The starting design was an antibody Fv directed at an archaeal DUF5611 domain-containing protein, and it sat against the target with both its heavy chain (HC) and its light chain (LC). Nothing here was measured in a binding experiment: every structure and outcome came from a model's predictions.

Target sequence: MREYRIKKGHNQDISALIENHFGTKGDIFKGINFEVEGIGKVDMKQEKNFLIVDIEPPKKVYSDPNLIKKWNEFLFEATGMTSKERKKEFGKIKK

Starting design: VH: QVQLVQSGAEVKKPGASVKVSCKAFGYTFLSFHIHWVRQAPGQGLEWVGWINPYLGKTNYAQKFQGRVTMTRDTSISTAYMELSRLRSDDTAVYYCARFEILLYFLDIWGQGTMVTVSS VL: DIQMTQSPSSVSASVGDRVTIACRASESVRDYLNWYQQRPGKAPQLLIYAASTLHSGVPSRFSGSGSGTDFTLTINSLQPEDFATYYCQQAYLLPWTFGGGTKLEIK

Predicted structure:
């Protein structure tokens, strides 16, 4: 499970983005479950300014050359954070 | 620093069980799957399975199905692997390793736990 | 299950040499191929992922190439710390499988 921070002032309808990108309807604040070929089974929920994502990878990987790009585009639209910014945020968590 | 620290060496008799622990430090335990890989003395590496520490969900290699149980305690950032009905050919070093989901690699490995099964 | 075959099983070389290690998959794993280094008595360490991408902090003398079924690890200008066993590993189909290893020894 990963917590993606939503950039301050970035106000997107993430439920609508999920429907547009992946075809699944639901309320992101209640949680949405869907499958993305090549990524796996996705569980996604918004809590305040965080997008919480868990992925169960598939048994066999289907490589779409654009899959990671499309996934990163979705996360950028949902959070306002680039791939580089998101990686940096995970590096800041210390226990 | 990011690290995985495993429990100490174990000596077991055939038919017994062993439970190896793997404690995570310096990163968010829930954000990465934990894989278990073993290495018999002088041999190569063999994948055992994975656990998702967030949901507790697991996936085991067919060879170990029915004998292995992977669990975790999220309150102490610790994963466990239990192997039952031990045989002499289960003698190996057992590693836990951190898995990067979208890049499909194992980047942080524990120091290993030697499990010796002898009569 | 996808079988991973490494060759050679061992190689003797000197500091400064160039060494090439081969890995073959029994069916295509595309570029889901990783390389690990294991020094004696230590856990494996990731060197290369996605066939050719160097992991963070890995020296540029290491390189990986190939796709599909045939892969190569190359070490240019061998250093004393490079004497270890090298494993390829496919991450395309569960169960993930490793090559048998290539032991690199000092000549």
């Amino acid at each position: 499970m990963r917590e993606y921070r939503i950039k301050k002032g970035h106000n997107q309808d993430i439920s609508a983005l999920i429907e547009n990108h992946f075809g699944t309807k639901g309320d992101i604040f209640k949680g949405i479950n869907f499958e993305v070929e090549g990524i796996g089974k996705v569980d996604m929920k918004q809590e305040k300014n965080f997008l919480i994502v868990d992925i169960e990878p598939p048994k066999k990987v289907y490589s779409d050359p654009n899959l990671i790009k499309k996934w990163n585009e979705f996360l950028f639209e949902a959070t306002g954070m680039t791939s580089k910014e998101r990686k940096k945020e995970f590096g800041k968590i210390k226990k | 620093q990011v690290q995985l620290v495993q429990s100490g060496a174990e000596v077991k008799k055939p038919g017994a069980s062993v439970k190896v622990s793997c404690k995570a430090f310096g990163y968010t335990f829930l954000s990465f799957h934990i894989h278990w890989v073993r290495q018999a003395p002088g041999q190569g590496l063999e994948w055992v399975g994975w656990i998702n520490p967030y949901l507790g969900k697991t996936n085991y290699a067919q060879k170990f199905q029915g004998r292995v149980t992977m669990t975790r305690d999220t309150s102490i950032s610790t994963a466990y692997m239990e192997l039952s009905r031990l045989r002499s050919d289960d003698t190996a070093v057992y590693y836990c390793a951190r898995f990067e989901i979208l890049l499909y690699f194992l980047d942080i490995w524990g120091q290993g736990t030697m499990v010796t099964v002898s009569s | 299950d996808i079988q991973m075959t490494q060759s050679p099983s061992s190689v003797s070389a000197s500091v400064g040499d160039r060494v090439t290690i081969a890995c073959r998959a029994s069916e295509s794993v595309r570029d889901y191929l990783n390389w690990y280094q294991q020094r004696p008595g230590k856990a494996p360490q990731l060197l290369i992922y996605a066939a050719s991408t160097l992991h963070s902090g890995v020296p540029s003398r290491f390189s990986g190439s190939g796709s599909g079924t045939d892969f190569t690890l190359t070490i240019n200008s061998l250093q004393p710390e490079d004497f270890a066993t090298y494993y390829c590993q496919q991450a395309y189909l569960l169960p993930w499988t490793f090559g048998g290893g290539t032991k690199l020894e000092i000549k």

Positions are numbered sequentially along each chain, not by an antibody scheme. In CDR-H1, HC L30 and S31 hydrogen bonded to the backbone of target M1, HC F32 lay against target R2, and HC H33 rested on target P57. CDR-H2 faced an acidic strand, where HC N52 hydrogen bonded to target D54 and HC K57 formed a salt bridge with target E56. From CDR-H3, HC E100 paired with target R2, while HC I101, L102 and Y104 covered a nonpolar surface made of target I39, I55, P57, V61 and W71. The LC met the target loop running from K59 to S63, partly through backbone hydrogen bonds from CDR-L3.

## Variant 1: LC 94

Changing L to Q at LC position 94 gave a variant that scored below the starting design. This CDR-L3 leucine had packed against target K59, and their backbones had shared a hydrogen bond. The model could not place the variant with confidence, so its contacts were unknown. Glutamine can make the same backbone bond, which suggests that the loss lay in nonpolar packing along the lysine's carbon chain.

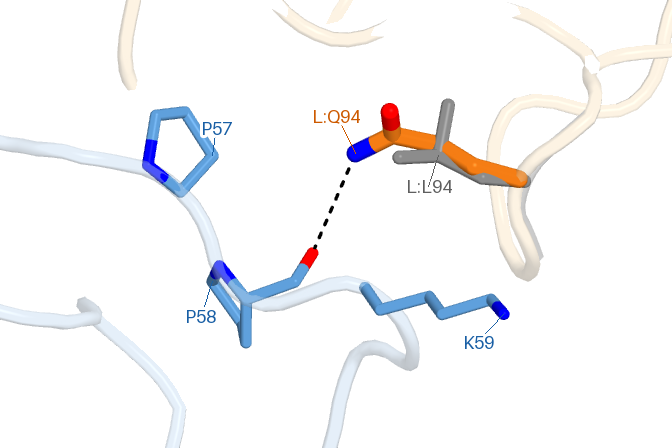
L to Q at LC position 94, with the old side chain in gray, the new one in orange, and target P57, P58 and K59 in blue. Throughout, dashed lines are the polar contacts of just the one model drawn; the text goes by what most predictions agree on, which may be fewer bonds.

## Variant 2: HC 54 and 102

With Y to R at HC position 54 and L to I at HC position 102, the design was far less likely to bind, by the model. HC Y54 had lain over target M1 and D54, and HC L102 had fitted against target I39 and W71. No reliable structure emerged. Arginine may have been a poor substitute for a flat ring despite the nearby acid, or isoleucine's earlier branch may have fitted the nonpolar patch badly. The two effects could not be separated.

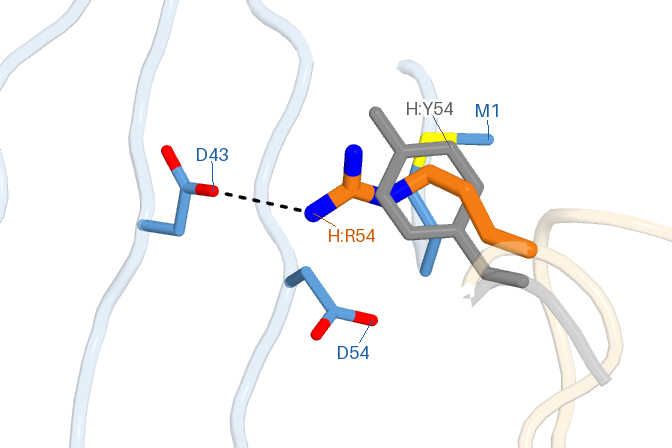
Y to R at HC position 54, beside target M1, D43 and D54.

## Variant 3: HC 32 and 52

This variant combined F to E at HC position 32 with N to Y at HC position 52, and it scored below the start. The phenylalanine had leaned on target R2, and the asparagine had hydrogen bonded to target D54. A glutamate might in principle pair with that arginine, but the prediction was too uncertain to show any contacts. Lost ring packing, or a bulky tyrosine where a short hydrogen bond donor had fitted, could each have been responsible.

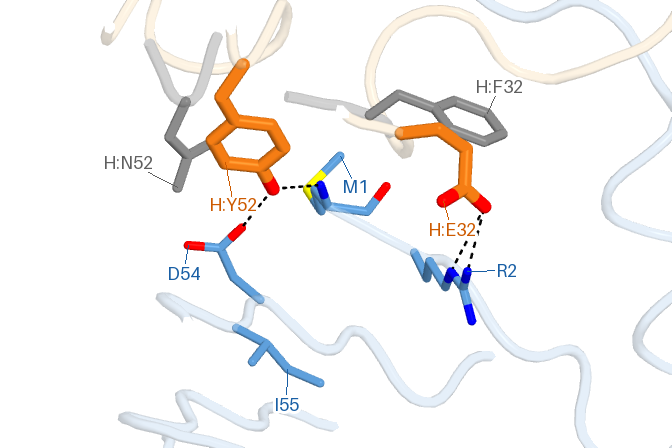
N to Y at HC position 52 and F to E at HC position 32, with target M1, R2, D54 and I55.

## Variant 4: HC 32

On its own, F to L at HC position 32 made binding less likely in the model. Leucine kept the position hydrophobic but removed the ring that had touched target R2, and its own placement was unresolved. Aromatic faces interact well with arginine, so hydrophobicity alone was probably not enough here.

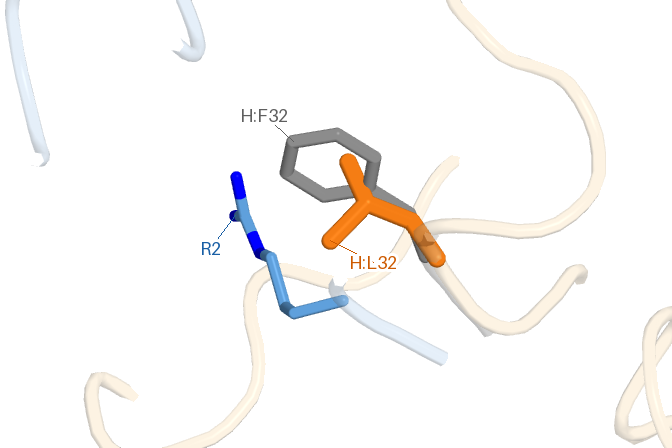
F to L at HC position 32, next to target R2.

## Variant 5: HC 100 and 102

Two CDR-H3 changes, E to Y at HC position 100 and L to R at HC position 102, together scored far below the start. The first removed the acid that had paired with target R2. The second put a positive charge where leucine had nestled against target I39 and W71. Both were plausible causes, but the model gave no dependable arrangement, and neither change was tested alone.

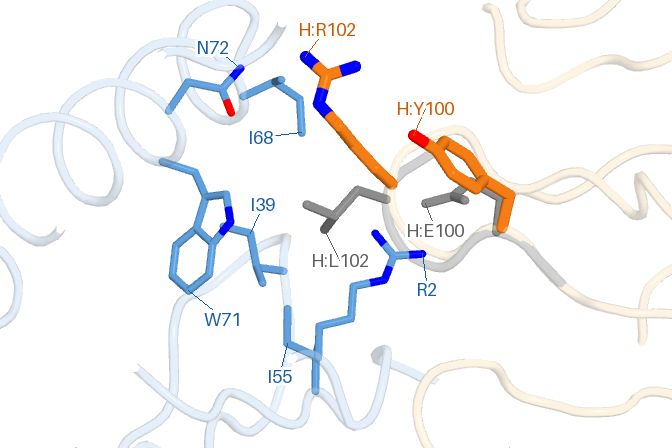
L to R at HC position 102 and E to Y at HC position 100, laid onto the earlier design's pose, with target R2, I39, I55 and W71 among the residues drawn.

## Variant 6: HC 32

The model judged F to Q at HC position 32 less likely to bind than the start. It left open whether glutamine reached target R2, as the ring had. A polar and an aliphatic replacement had now each fallen short on their own, consistent with a preference for phenylalanine's size or aromatic face.

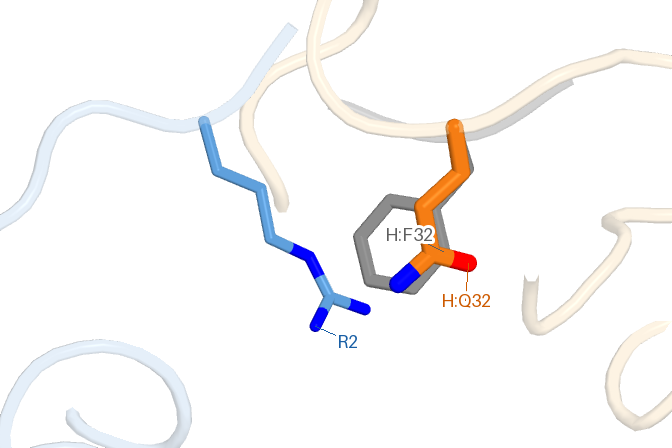
F to Q at HC position 32, shown with target R2.

## Variant 7: LC 30

After a change of R to L at LC position 30, the design scored about level with the start. This CDR-L1 arginine had only grazed target S63, whereas leucine packed against it. Elsewhere, LC Y32 lost its contact with that serine and HC T28 gained one with target K94. The rearrangement looked like an even trade, and the change was not kept.

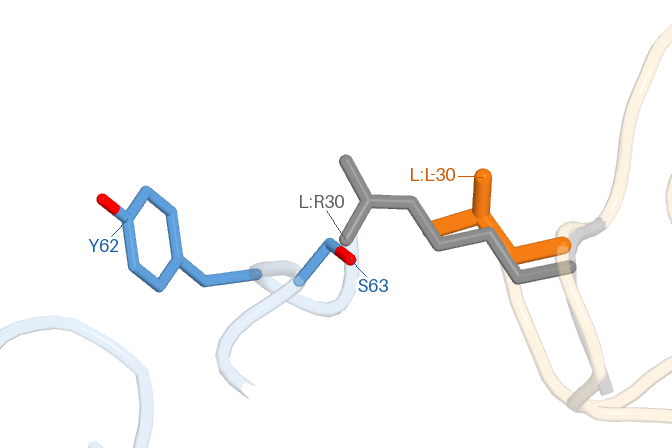
R to L at LC position 30, near target Y62 and S63.

## Variant 8: LC 31

Changing D to S at LC position 31 left the predicted likelihood of binding essentially unchanged. Neither residue made a lasting contact with the target, which probably explains why removing the charge mattered so little. The aspartate stayed.

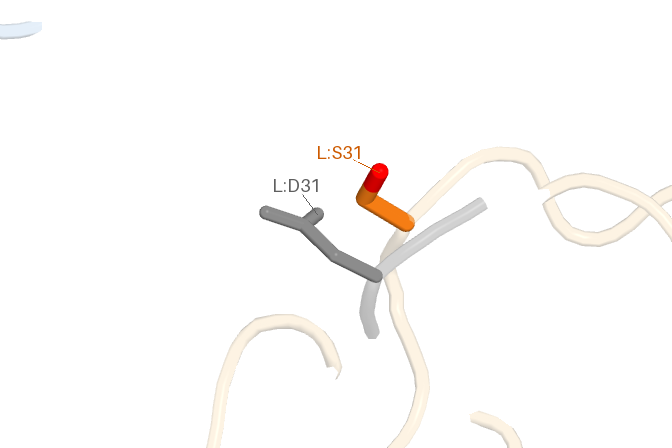
D to S at LC position 31, with no target residue near enough to be drawn.

## Variant 9: HC 100 and LC 30

E to N at HC position 100, paired with R to K at LC position 30, scored below the start. The glutamate had formed a salt bridge with target R2, while the LC arginine had merely brushed target S63. The new contacts could not be read reliably. Losing the salt bridge seemed the likelier cause, since LC position 30 had already tolerated leucine, though this pair could not establish it.

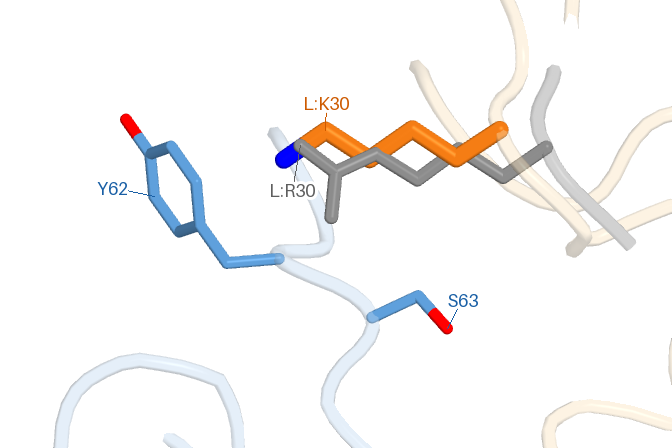
R to K at LC position 30, alongside target Y62 and S63.

## Variant 10: HC 27

A variant with Y to V at HC position 27 was less likely to bind, by the model, so the start remained the best design so far. The tyrosine had made only glancing contact with target I93, and the variant had no trustworthy placement. The contacts did not explain the result, although the large ring may have helped hold CDR-H1 in shape.

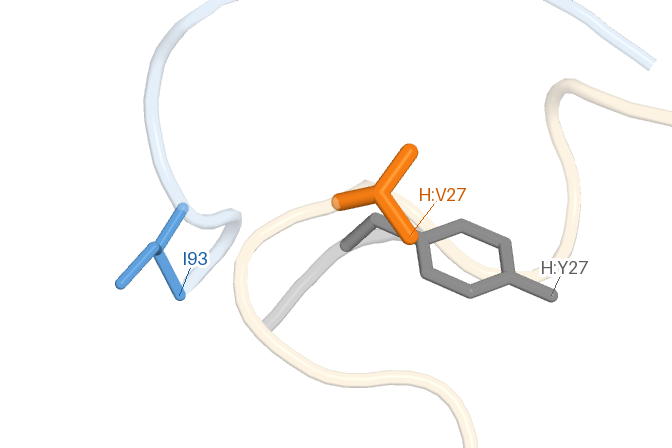
Y to V at HC position 27, with target I93.

## Variant 11: LC 92

With Y to H at LC position 92, the variant scored above the start and became the best design so far. The tyrosine had packed against target K60 and V61, with a bond between its backbone and that of V61. Histidine gave up the packing on V61, kept the rest, and added a side-chain hydrogen bond to the V61 backbone. LC Y32 also came to rest on target Y62. The smaller ring probably suited this loop because it brought a polar nitrogen within reach of exposed backbone.

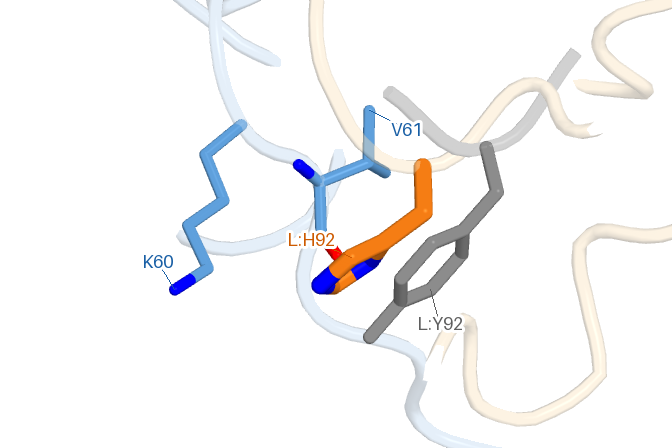
Y to H at LC position 92, beside target K60 and V61.

## Variant 12: HC 33

Built on the design carrying LC H92, H to Y at HC position 33 made binding more likely in the model and was carried forward. Histidine had rested on target P57. Tyrosine preserved that contact and also hydrogen bonded to the backbone of target I55. Its greater length apparently let the hydroxyl reach the strand while the ring stayed on the proline. This reversed the substitution of the previous variant, yet each gained a bond to target backbone, suggesting that reach mattered more than residue type.

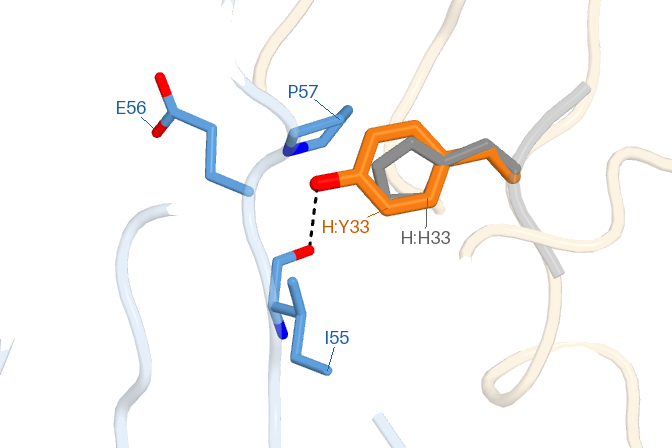
H to Y at HC position 33, with target I55, E56 and P57.

## Variant 13: HC 100

The change of E to R at HC position 100 scored far below the best design so far and was dropped. The salt bridge with target R2 gave way to like charges sitting close together. HC S31 lost its backbone bond to target R2, HC Y54 its packing on target D54, and HC K57 its packing on target E56. New contacts from HC Y33 to target D54 and E56, and from HC Y104 to the backbone of target G38, did not compensate. Repulsion probably shifted the interface, and a need for an acid here would also fit the paired variants that carried tyrosine or asparagine.

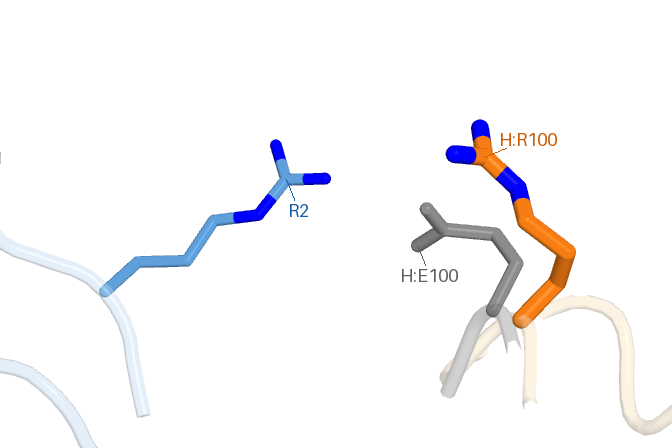
E to R at HC position 100, next to target R2.

## Variant 14: HC 31

By the model, S to A at HC position 31 was more likely to bind than the best design so far, and it joined LC H92 and HC Y33. Serine had hydrogen bonded to the backbone of target M1 and, through its own backbone, to target R2. Alanine lost the first bond, kept the second and packed against R2. A hydroxyl must shed water to enter an interface, so its bond may have been worth less than a snug methyl group.

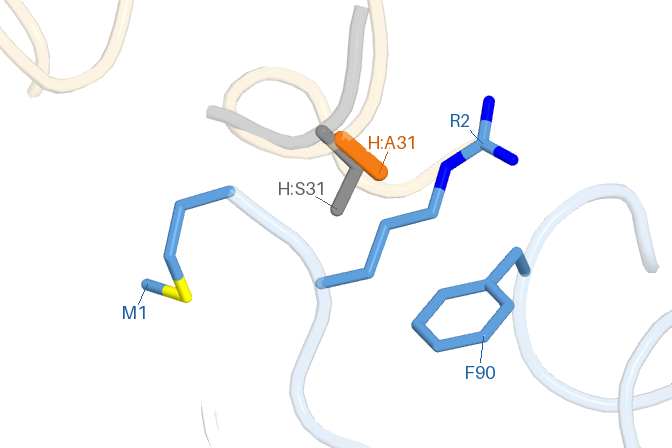
S to A at HC position 31, among target M1, R2 and F90.

## Variant 15: HC 55 and LC 30

Together, L to K at HC position 55 and R to G at LC position 30 scored above the best design so far, and both were kept. The CDR-H2 leucine had scarcely reached target D54, whereas lysine packed against it and formed salt bridges with target D43 and D54. The LC arginine had by then been lying against target Y62, and glycine left only a faint touch on target S63. The new charge pairing was the more plausible source of the gain, but neither change was isolated.

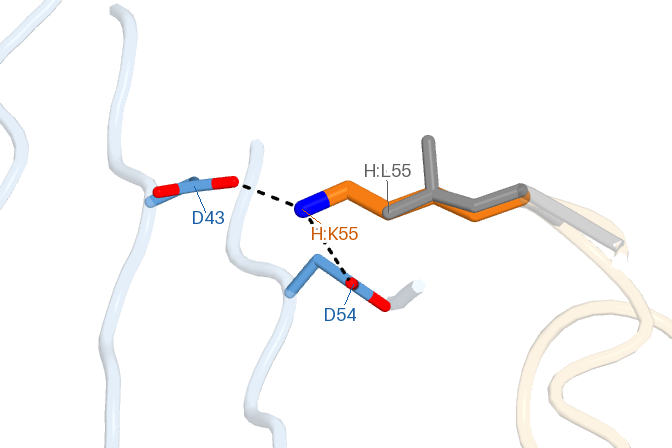
L to K at HC position 55, with target D43 and D54.

## The resulting design

Variant 15 was the best overall and scored far above the start. It carried S to A at position 31, H to Y at position 33 and L to K at position 55 in the HC, along with R to G at position 30 and Y to H at position 92 in the LC. Its interface was predicted with confidence. In that structure, HC A31 touched target F90 as well as R2, HC F32 lay on target F90 instead of R2, and HC T28 met target K94.

Final design: VH: QVQLVQSGAEVKKPGASVKVSCKAFGYTFLAFYIHWVRQAPGQGLEWVGWINPYKGKTNYAQKFQGRVTMTRDTSISTAYMELSRLRSDDTAVYYCARFEILLYFLDIWGQGTMVTVSS VL: DIQMTQSPSSVSASVGDRVTIACRASESVGDYLNWYQQRPGKAPQLLIYAASTLHSGVPSRFSGSGSGTDFTLTINSLQPEDFATYYCQQAHLLPWTFGGGTKLEIK

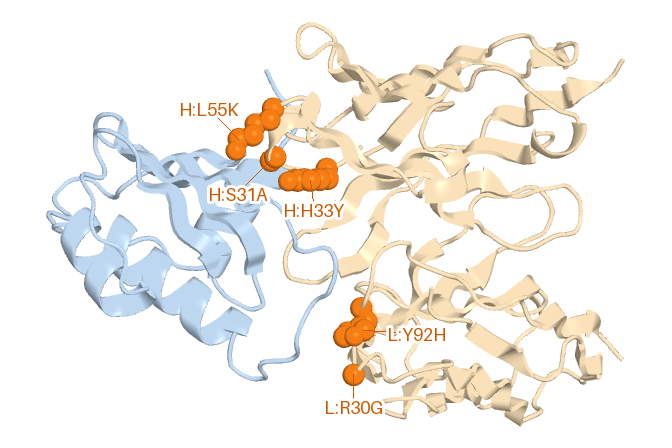
The whole final complex, with the target in pale blue, the binder in pale orange, and the side chains that differ from the start as orange spheres.

## What this target wanted

The predictions favored matched charges: an acid at HC 100 facing target R2, and lysines at HC 55 and 57 facing target D43, D54 and E56. They also favored side chains able to reach target backbone, namely tyrosine at HC 33 for target I55 and histidine at LC 92 for target V61. For packing, they preferred a small alanine at HC 31, phenylalanine at HC 32, and leucine at LC 94 against target K59. HC N52 and Y54 beside target D54, and HC L102 on target I39 and W71, looked worth preserving, though they were changed only in pairs. The case for HC K57, I101 and Y104 rested on modelled contacts alone.

Above all, the predictions argued against a positive charge at HC 100. They also disfavored giving up the rings at HC 27 and 32, or putting a polar residue such as glutamine at LC 94. The most room for variation appeared at LC 30 and 31, on the edge of the interface.